# Tryptophan, Charged Helices and a Strand: A Nanobody Interface on a DUF488 Protein

## The Site and the Starting Interface

A tryptophan near the end of a helix, flanked by glutamates, is the most distinctive feature of this site. It belongs to a DUF488 domain-containing protein from Archaea, and the binder is a nanobody of 115 residues. Every structure and every verdict on binding described here is computed; none has been measured.

Target sequence: MKKRIFLSFMTLFTRCILSSRDLRDGLRISVMSRHTLEDGITPDPRIHHTLYDEWNRVLSAPAKFVGAYYRKEIDWKLFEKSYLEYLKEPVIAYHVENIARIAFSLPITLLCIEEKADRCHRRLLAEECQWHMPGLEVIHR

Starting nanobody sequence: EVQLVESGGGLVQAGESLRLSCAASGSIDGIVRRGWYRQPPGKQREGVAAIFSSDRIRYAESVKGRFAISKANAKNTVYLQMNSLRPEDTAVYYCKVIVDDELYWGQGTQVTVSS

Predicted starting complex, target first:
């Protein structure tokens, strides 16, 4: 008996928001708390609305945690814990599950400013999506 | 063409322990994600424990503190240590592995916990 799932599985990608649009990206969704420079105030001129199809603020890291992390008031471990607790709140978890379900039907790319996903909330969000939809493949580009 | 072999299920009394194993064979270079899922009688499959490619471990709230997921990379094996078993842990347990962007499930192993 083969144990592979026969449904078509879509891939959830994560990328830097400044990356050029790629056919493989599918729906490009910004999960940045703000589209600003490092000061959290000045609009970042590099972030044009054409770089993303949607801006999902519900699944973004709450600005409170982002600001605290940026100001070095909390380290990555505490930021990670706080964001994961946020994603597990029932209303928020419902949104996580929804985006994971959509990714079964079409590719989705989650966008943040960081070049690499290892210390970015987009990785944590993608992992929680995969928890809810175990057939989902996650690729950090 | 990854093959998964699950073992360690069975019938036990409430409060006892079991250890499930899932050994992967075949083209297993690049295994990055491992997990255990279960399907209780008459219910949908649910997550139990996972190790993500980042090495972060996640558990279902109902098993936190009782179950422990681990891996032995040299043997391409993932384990689920299940302690303090309860009747509500009765389910078919499946291992999941992702290799080279392909998802593989084990055939399932029955765990039955009697009161």
């Amino acid at each position: 008996m083969k144990k592979r799932i026969f449904l078509s599985f879509m891939t959830l990608f994560t990328r830097c928001i400044l990356s050029s649009r790629d056919l493989r990206d599918g729906l490009r969704i910004s999960v940045m708390s703000r589209h600003t420079l490092e000061d959290g105030i000045t609009p970042d001129p590099r972030i044009h609305h054409t770089l993303y199809d949607e801006w999902n603020r519900v699944l973004s890291a709450p600005a409170k945690f982002v600001g605290a992390y940026y100001r070095k008031e909390i380290d990555w471990k505490l930021f990670e814990k706080s964001y994961l607790e946020y994603l597990k709140e029932p209303v928020i978890a419902y949104h996580v599950e929804n985006i994971a379900r959509i990714a079964f039907s079409l590719p989705i790319t989650l966008l943040c400013i960081e070049e690499k996903a290892d210390r970015c909330h987009r990785r944590l969000l993608a992992e929680e999506c995969q928890w809810h939809m175990p057939g989902l493949e996650v690729i950090h580009r | 063409e990854v093959q998964l072999v699950e073992s360690g299920g069975g019938l036990v009394q409430a409060g006892e322990s079991l250890r499930l194993s899932c050994a992967a064979s075949g083209s297993i270079d690049g295994i990055v994600r491992r997990g255990w899922y279960r399907q209780p009688p008459g219910k949908q499959r649910e997550g139990v424990a996972a190790i993500f490619s980042s090495d972060r471990i996640r558990y279902a709230e109902s098993v936190k503190g009782r179950f422990a997921i681990s891996k032995a990379n040299a043997k391409n094996t993932v384990y689920l240590q299940m302690n303090s078993l309860r009747p509500e842990d009765t389910a078919v347990y499946y291992c999941k592995v992702i290799v080279d962007d392909e998802l593989y499930w084990g055939q399932g192993t029955q765990v039955t916990v009697s009161s």

Residues are numbered sequentially along each chain, not by an antibody scheme. The tryptophan is the target's W131. Around it lie acidic residues (E80, E127, E128), basic ones (K77, R119, R123), and a strand running from E137 to H140. In the starting model, the binder's A50, R58 and A60 rest against W131, and R56 and R58 pair with the helix glutamates. CDR1 and CDR3 lie towards the strand.

## CDR1 and CDR2 over the Helix and Strand

The first variant carries R33→K in CDR1, S54→G in CDR2 and E102→W in CDR3. It is disfavored by the calculation, so the start remains the running best. Originally, R33 forms a salt bridge with the target's E137 and hydrogen bonds to Q130 and the backbone of V138. S54 hydrogen-bonds to R123 and E127, while E102 only grazes R4. The model cannot place the new side chains reliably. Glycine has no side chain to replace the bonds of S54, which may be part of the cost, though the three mutations cannot be separated.

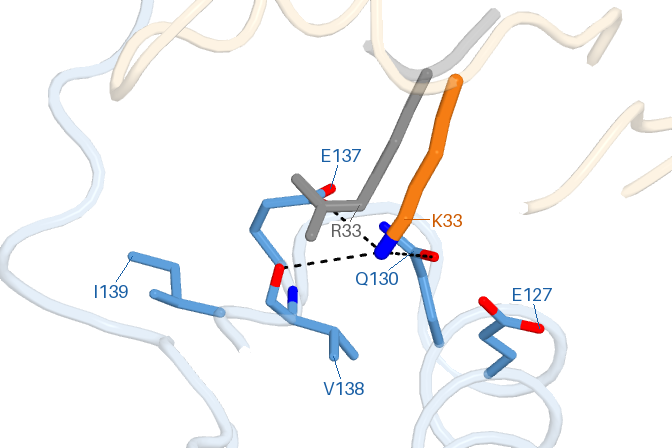
In this close-up of R33→K, the old side chain is gray, the new one orange and the target's residues, including E137, Q130 and V138, blue. These views use one predicted model apiece and draw its polar contacts as dashes; a bond that most other predictions lack is treated as absent in the text.

The second variant changes CDR2 alone, with A50→P, F52→Q and R56→F. The mutations are expected to hurt, and the start is kept. A50 had rested on W131 and F52 on E127, while R56 had paired with E127 and E128 and lain against L84. None of the replacements has a dependable position. Phenylalanine carries no charge to answer the glutamates, a plausible contribution to the loss.

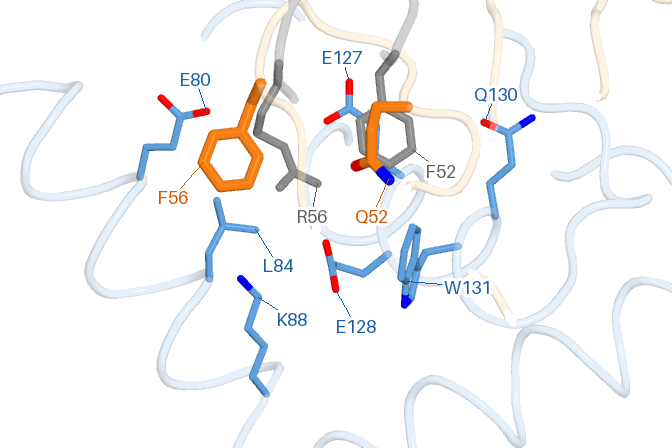
Close-up of R56→F and F52→Q, with the variant laid onto the earlier design's pose, near the target's E127, E128 and W131.

Next comes a single CDR2 mutation, S53→L, also made on the start. Computed binding goes down, and the running best is unchanged. S53 has no lasting contact with the target, and the model leaves the position of L53 uncertain. The contacts therefore do not explain the result.

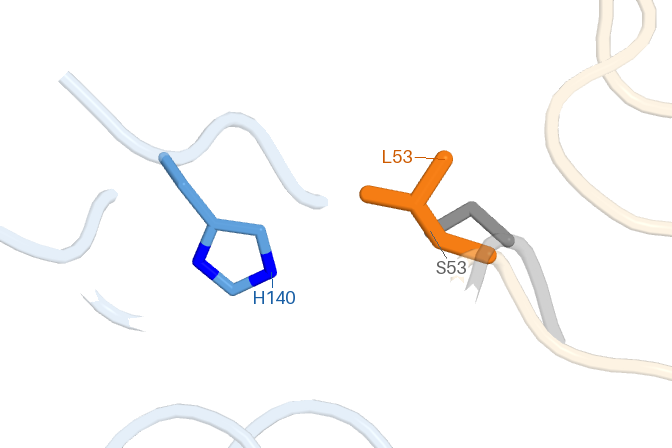
Close-up of S53→L, with the variant laid onto the earlier design's pose and the target's H140 drawn.

## The Middle of CDR2 and the CDR3 Loop

This variant combines F52→Y and S54→E in CDR2 with L103→S in CDR3. It is strongly favored by the calculation and becomes the running best. Y52 still rests on E127, but E54 now forms salt bridges with K77 and R119, and S103 hydrogen-bonds to E137 where L103 had packed on G135. The whole pose shifts: R56 gains a salt bridge with E80 and loses the one with E128, and D101 bonds to the backbone of H140. An acidic side chain suits the basic pair K77 and R119, a likely benefit, but the gain belongs to the set.

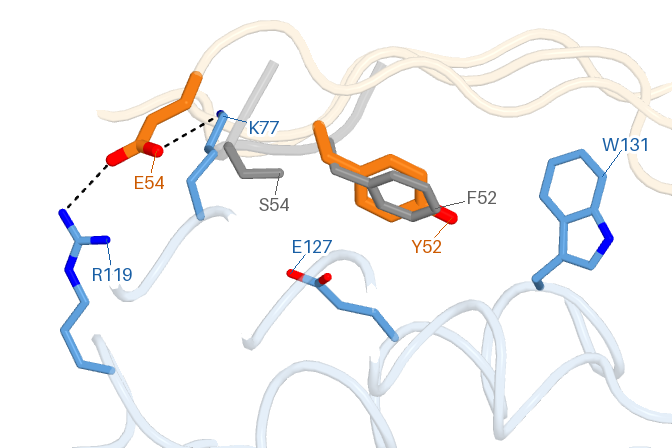
Close-up of S54→E and F52→Y, with the old binder laid onto the new pose, near the target's K77, R119 and E127.

On this new background, the next variant carries R33→L, E54→W and D101→V, one mutation in each CDR. Computed binding goes down sharply, and the previous design is retained. R33 had hydrogen-bonded to Q130, E54 had paired with K77 and R119, and D101 had lain on I139 while bonding to the backbone of H140. The replacements cannot be located with confidence. Tryptophan has no negative charge for the two basic residues, which may account for some of the drop.

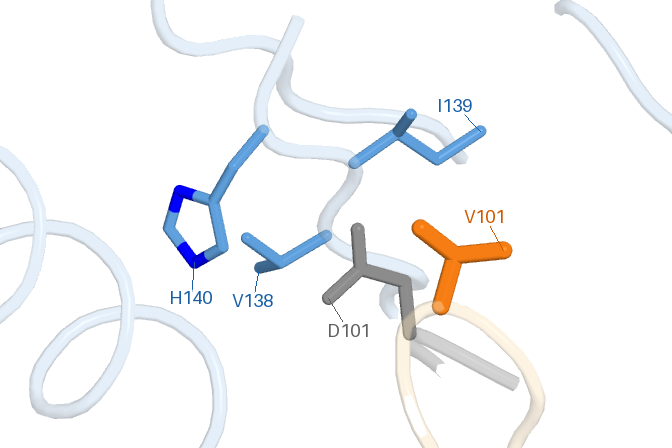
Close-up of D101→V, with the variant laid onto the earlier design's pose, near the target's I139 and H140.

The following variant joins R56→K and Y59→F in CDR2 to D101→R in CDR3. The calculation expects the set to hurt badly, and it is not carried forward. R56 had paired with E80 and E127 and packed on L84; Y59 had only brushed W131; D101 had met I139 and H140. The new contacts cannot be read. Lysine keeps the positive charge of R56, so lost charge at that position cannot be the explanation, and the contacts do not supply another.

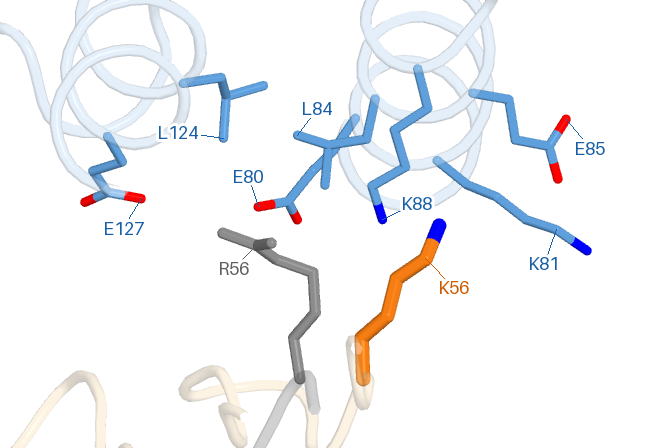
Close-up of R56→K near the target's E80, L84 and E127.

## Position 53 beside R123

S53→L now returns as a lone mutation, this time on the shifted pose. It is favored by the calculation and is carried forward. S53 had scarcely met R123, whereas L53 packs against it. E54 also no longer sits close to E80, whose charge is the same. Leucine's larger side chain probably makes the R123 contact possible. The same mutation was disfavored on the start, so its value depends on the surrounding pose.

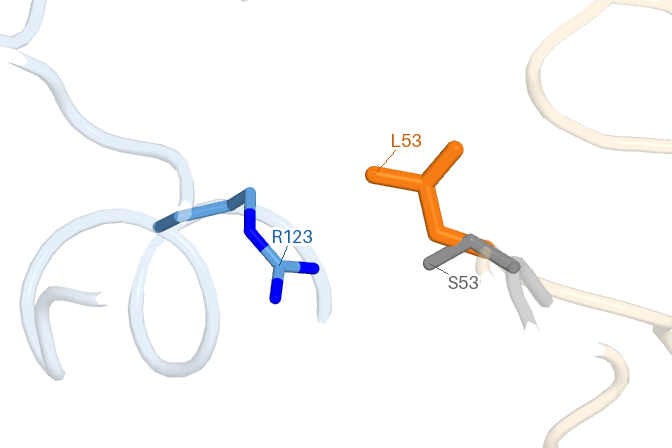
Close-up of S53→L near the target's R123.

Three CDR2 mutations follow together: A50→F, L53→K and R58→S. They are expected to hurt severely, and the running best holds. A50 had made slight contact with W131, L53 had covered R123, and R58 had paired with E128 while lying against K88 and W131. The model gives no trustworthy placement for the new residues. Serine cannot supply the charge that R58 offers E128, one possible reason for the fall.

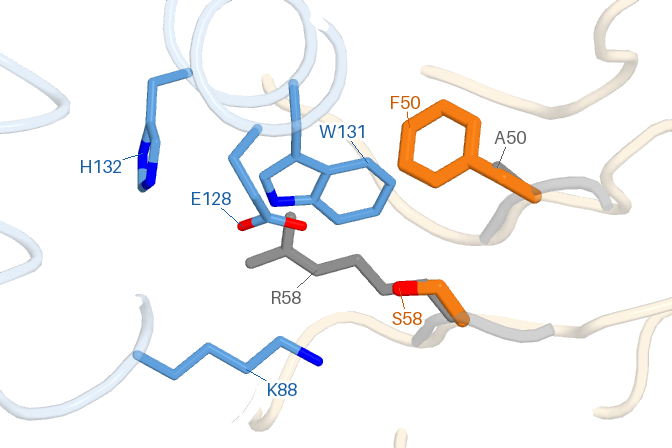
Close-up of R58→S and A50→F, with the variant laid onto the earlier design's pose, near the target's E128 and W131.

The next set is R56→K in CDR2 with D101→E and E102→I in CDR3. Computed binding drops far below that of the running best, which stays in place. The contacts at stake are the pairing of R56 with E80 and E127, the bond from D101 to the backbone of H140, and a faint touch between E102 and E137. Their replacements are not resolved. Positions 56 and 101 both keep their charge here, so the contacts leave the size of the loss unexplained.

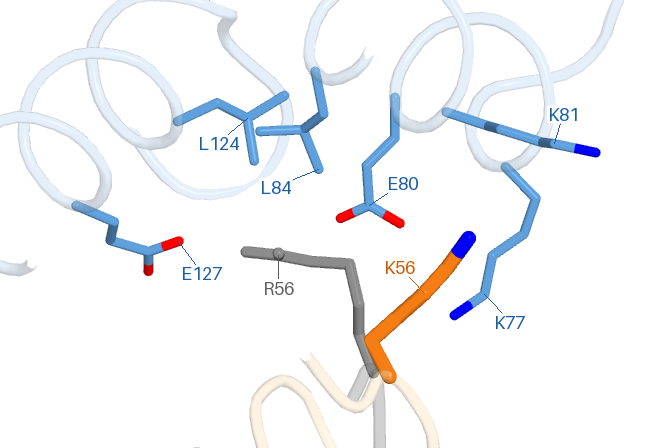
Close-up of R56→K, with the variant laid onto the earlier design's pose, near the target's E80, L84 and E127.

## CDR1 beside D118

In CDR1, V32→Y is tried alone. The calculation disfavors it, and V32 stays in the running best. V32 has no steady contact with the target, and Y32 manages only a marginal one with D118. That shows little benefit, but it does not explain why the prediction worsens.

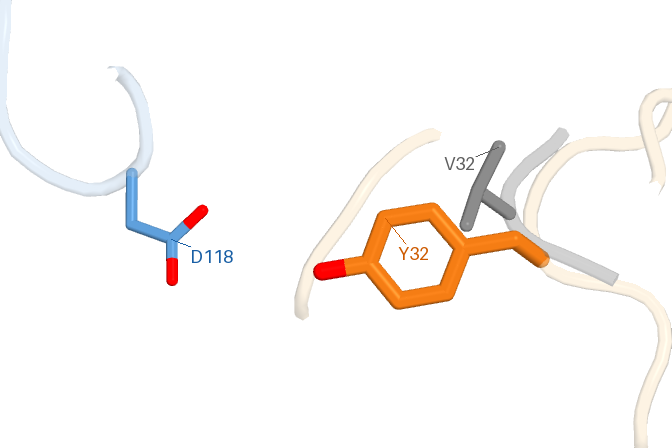
Close-up of V32→Y near the target's D118.

V32→Y is then combined with R33→S, also in CDR1, and D100→S in CDR3. Computed binding goes up greatly, and all three mutations are carried forward. Y32 now hydrogen-bonds to D118 and packs on D118, R123 and H140. S33 gives up the bond R33 had made to Q130, but framework residue Y37 now bonds there. S100 joins H140 backbone to backbone, and L53 extends its packing to D118. Tyrosine offers both a polar hydroxyl and an aromatic ring, which probably suits this mixed patch. Because V32→Y alone was disfavored, the gain depends on its company, and the shares of R33→S and D100→S remain unknown.

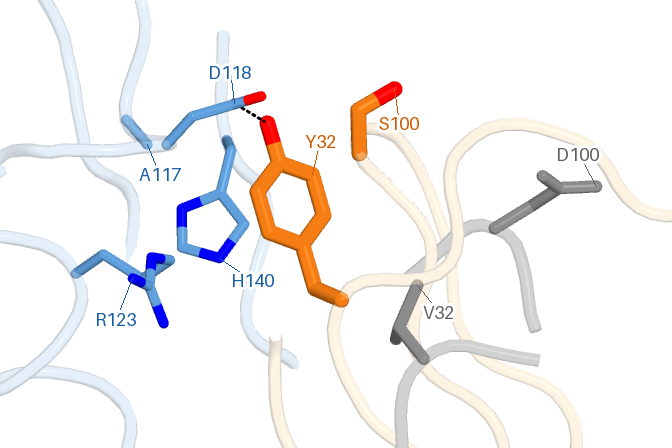
Close-up of V32→Y and D100→S near the target's D118, R123 and H140.

The next variant replaces Y32→L in CDR1 and R56→L and R58→V in CDR2. It is heavily disfavored, and the running best survives intact. Y32 had held D118, R56 had paired with E80 and E127, and R58 had paired with E128 beside W131. The new side chains have no reliable placement. Losing two positive charges opposite three glutamates is a reasonable suspect, though the loss of tyrosine is mixed in.

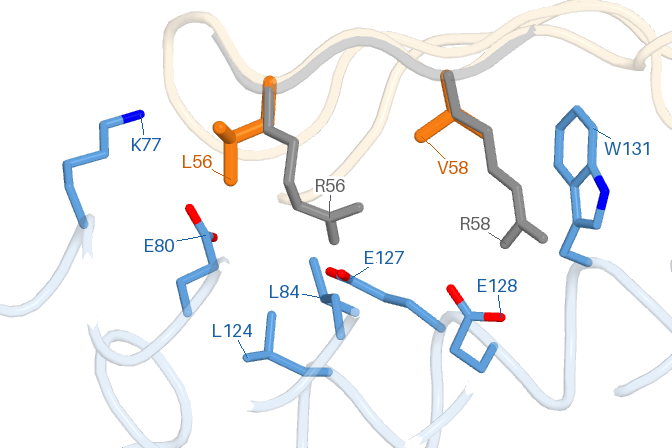
Close-up of R56→L and R58→V, with the variant laid onto the earlier design's pose, near the target's E80, E127, E128 and W131.

Y32→R is tested with two CDR3 mutations, V99→S and S103→L. The calculation expects a large loss, and none is kept. R32 forms a salt bridge with D118 and still packs on H140, but it no longer packs on R123. L103 rests on E137, replacing the bond made by the backbone of S103, while K96 loses its bonds to the backbones of P134 and L136. A positive side chain near R123 may be unwelcome, though the other changes could matter as much.

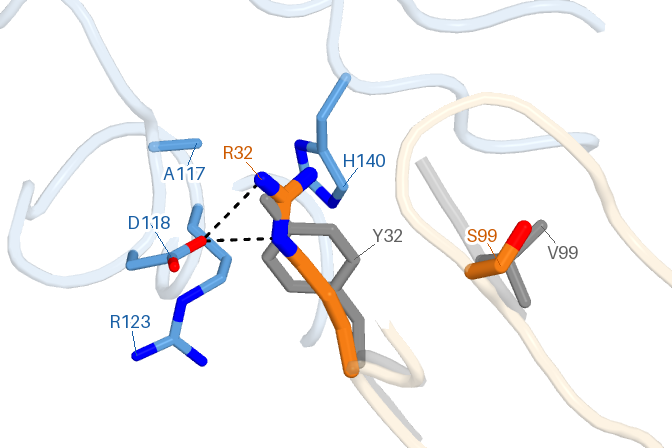
Close-up of Y32→R and V99→S near the target's D118, R123 and H140.

## CDR2 Charges and Their CDR3 Neighbors

Three neighboring CDR2 residues change next: Y52→N, L53→Q and E54→D. Computed binding falls steeply, and the running best is retained. N52 leaves E127 to bond with E80, and Q53 keeps R123 while bonding to the backbone of D118. D54 exchanges the salt bridge with R119 for one with R123, and the bond from residue 54's backbone to K77 disappears. R56 also loses its pairing with E127. Aspartate is shorter than glutamate, which may be why it finds different partners.

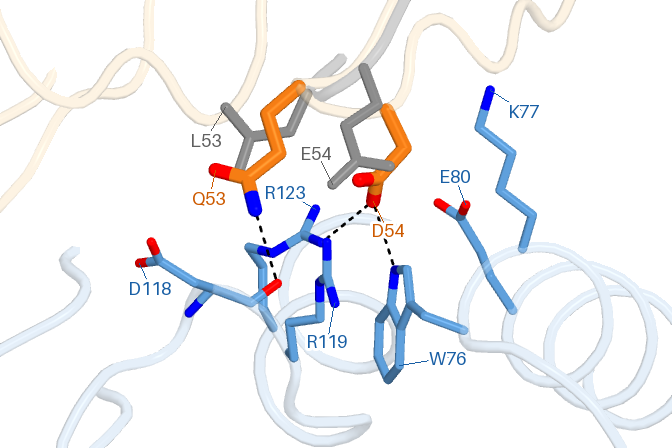
Close-up of E54→D and L53→Q near the target's K77, R119 and R123.

L53→H and R58→H in CDR2 are combined with K96→E in CDR3. The set is expected to hurt greatly and is not adopted. H53 still packs on D118 and R123, so that contact survives. H58 stays against W131 but loses the salt bridge with E128, and E96 bonds to Q130 instead of the backbones of P134 and L136. Histidine is often uncharged, a likely reason that the E128 pairing is lost.

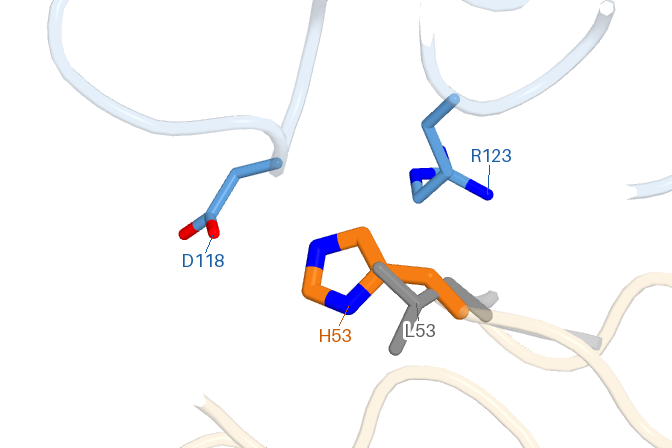
Close-up of L53→H near the target's D118 and R123.

Another variant pairs R56→F in CDR2 with S100→I and Y104→L in CDR3. It is disfavored by a wide margin, leaving the running best unchanged. F56 packs on K81 and L84 but gives up both salt bridges, to E80 and E127. I100 only skims H140, without the backbone pairing of S100, and position 104 has no steady contact before or after. The aromatic ring keeps the greasy contact but cannot replace the charge, which may explain part of the loss.

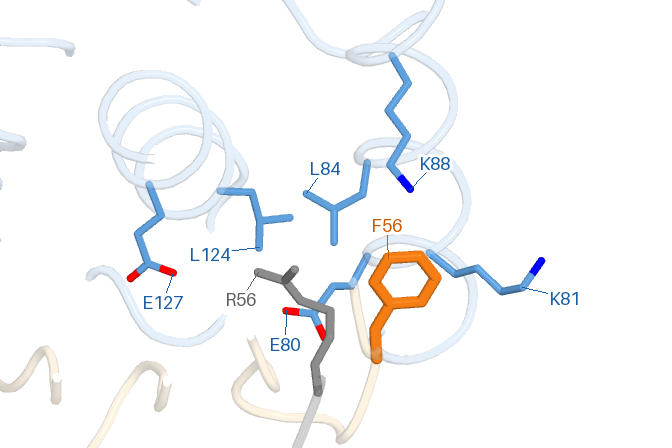
Close-up of R56→F near the target's E80, L84 and E127.

L53→R, R56→I and R58→F also change CDR2 together. Computed binding goes down by a large amount, and the running best stands. L53 had packed on D118 and R123, R56 had paired with E80 and E127, and R58 had paired with E128 beside W131. The model does not settle the new side chains. Isoleucine and phenylalanine bring no charge to the glutamates, a probable handicap that cannot be separated from the change at position 53.

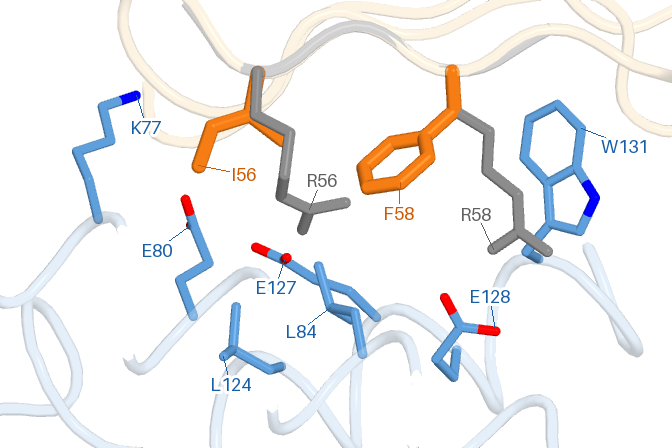
Close-up of R56→I and R58→F, with the variant laid onto the earlier design's pose, near the target's E80, E127, E128 and W131.

## The Best Design

The overall best is the variant that brought in V32→Y, R33→S and D100→S. With the earlier F52→Y, S53→L, S54→E and L103→S, it differs from the start at seven positions and is strongly favored over it by the calculation.

Best design sequence: EVQLVESGGGLVQAGESLRLSCAASGSIDGIYSRGWYRQPPGKQREGVAAIYLEDRIRYAESVKGRFAISKANAKNTVYLQMNSLRPEDTAVYYCKVIVSDESYWGQGTQVTVSS

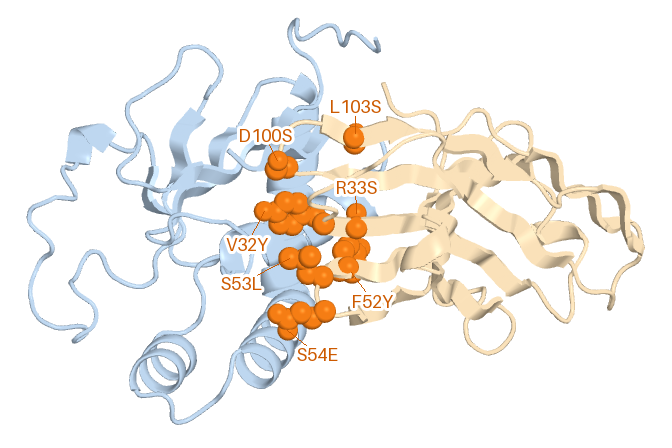
The whole final complex, with the target pale blue, the binder pale orange and the side chains that differ from the start shown as orange spheres.

## What This Target Wants from a Binder

The predictions favor positive charge over the helix glutamates. R56 faces E80 and E127, and R58 faces E128 while resting on W131. Every set that replaces either arginine is disfavored, including the two with R56→K, although neither position is ever tested alone. Keeping arginine at both is the cautious choice, and uncharged side chains are best avoided.

Position 54 calls for the opposite charge. Glutamate suits the basic K77 and R119, while sets with glycine, tryptophan or the shorter aspartate all do worse. Beside it, leucine at 53 packs on R123 and is favored alone, but only on the shifted pose. Lysine, arginine, glutamine and histidine there all appear in losing sets.

At position 32, tyrosine can bond to D118 and pack on R123 and H140, but it is predicted to help only alongside S33 and S100. Leucine and arginine fare poorly there, each in mixed company. R33 is dispensable in that combination, even though earlier sets replacing it were disfavored.

Along the strand, CDR3 seems to work best with small serines at 100 and 103, whose backbones bond to H140 and E137, and with K96 reaching the backbones of P134 and L136. Bulky replacements at the serines and a reversed charge at 96 occur only in disfavored sets, so these remain cautions. The same holds for D101, where valine, arginine and glutamate all accompany large predicted losses that the contacts do not fully explain.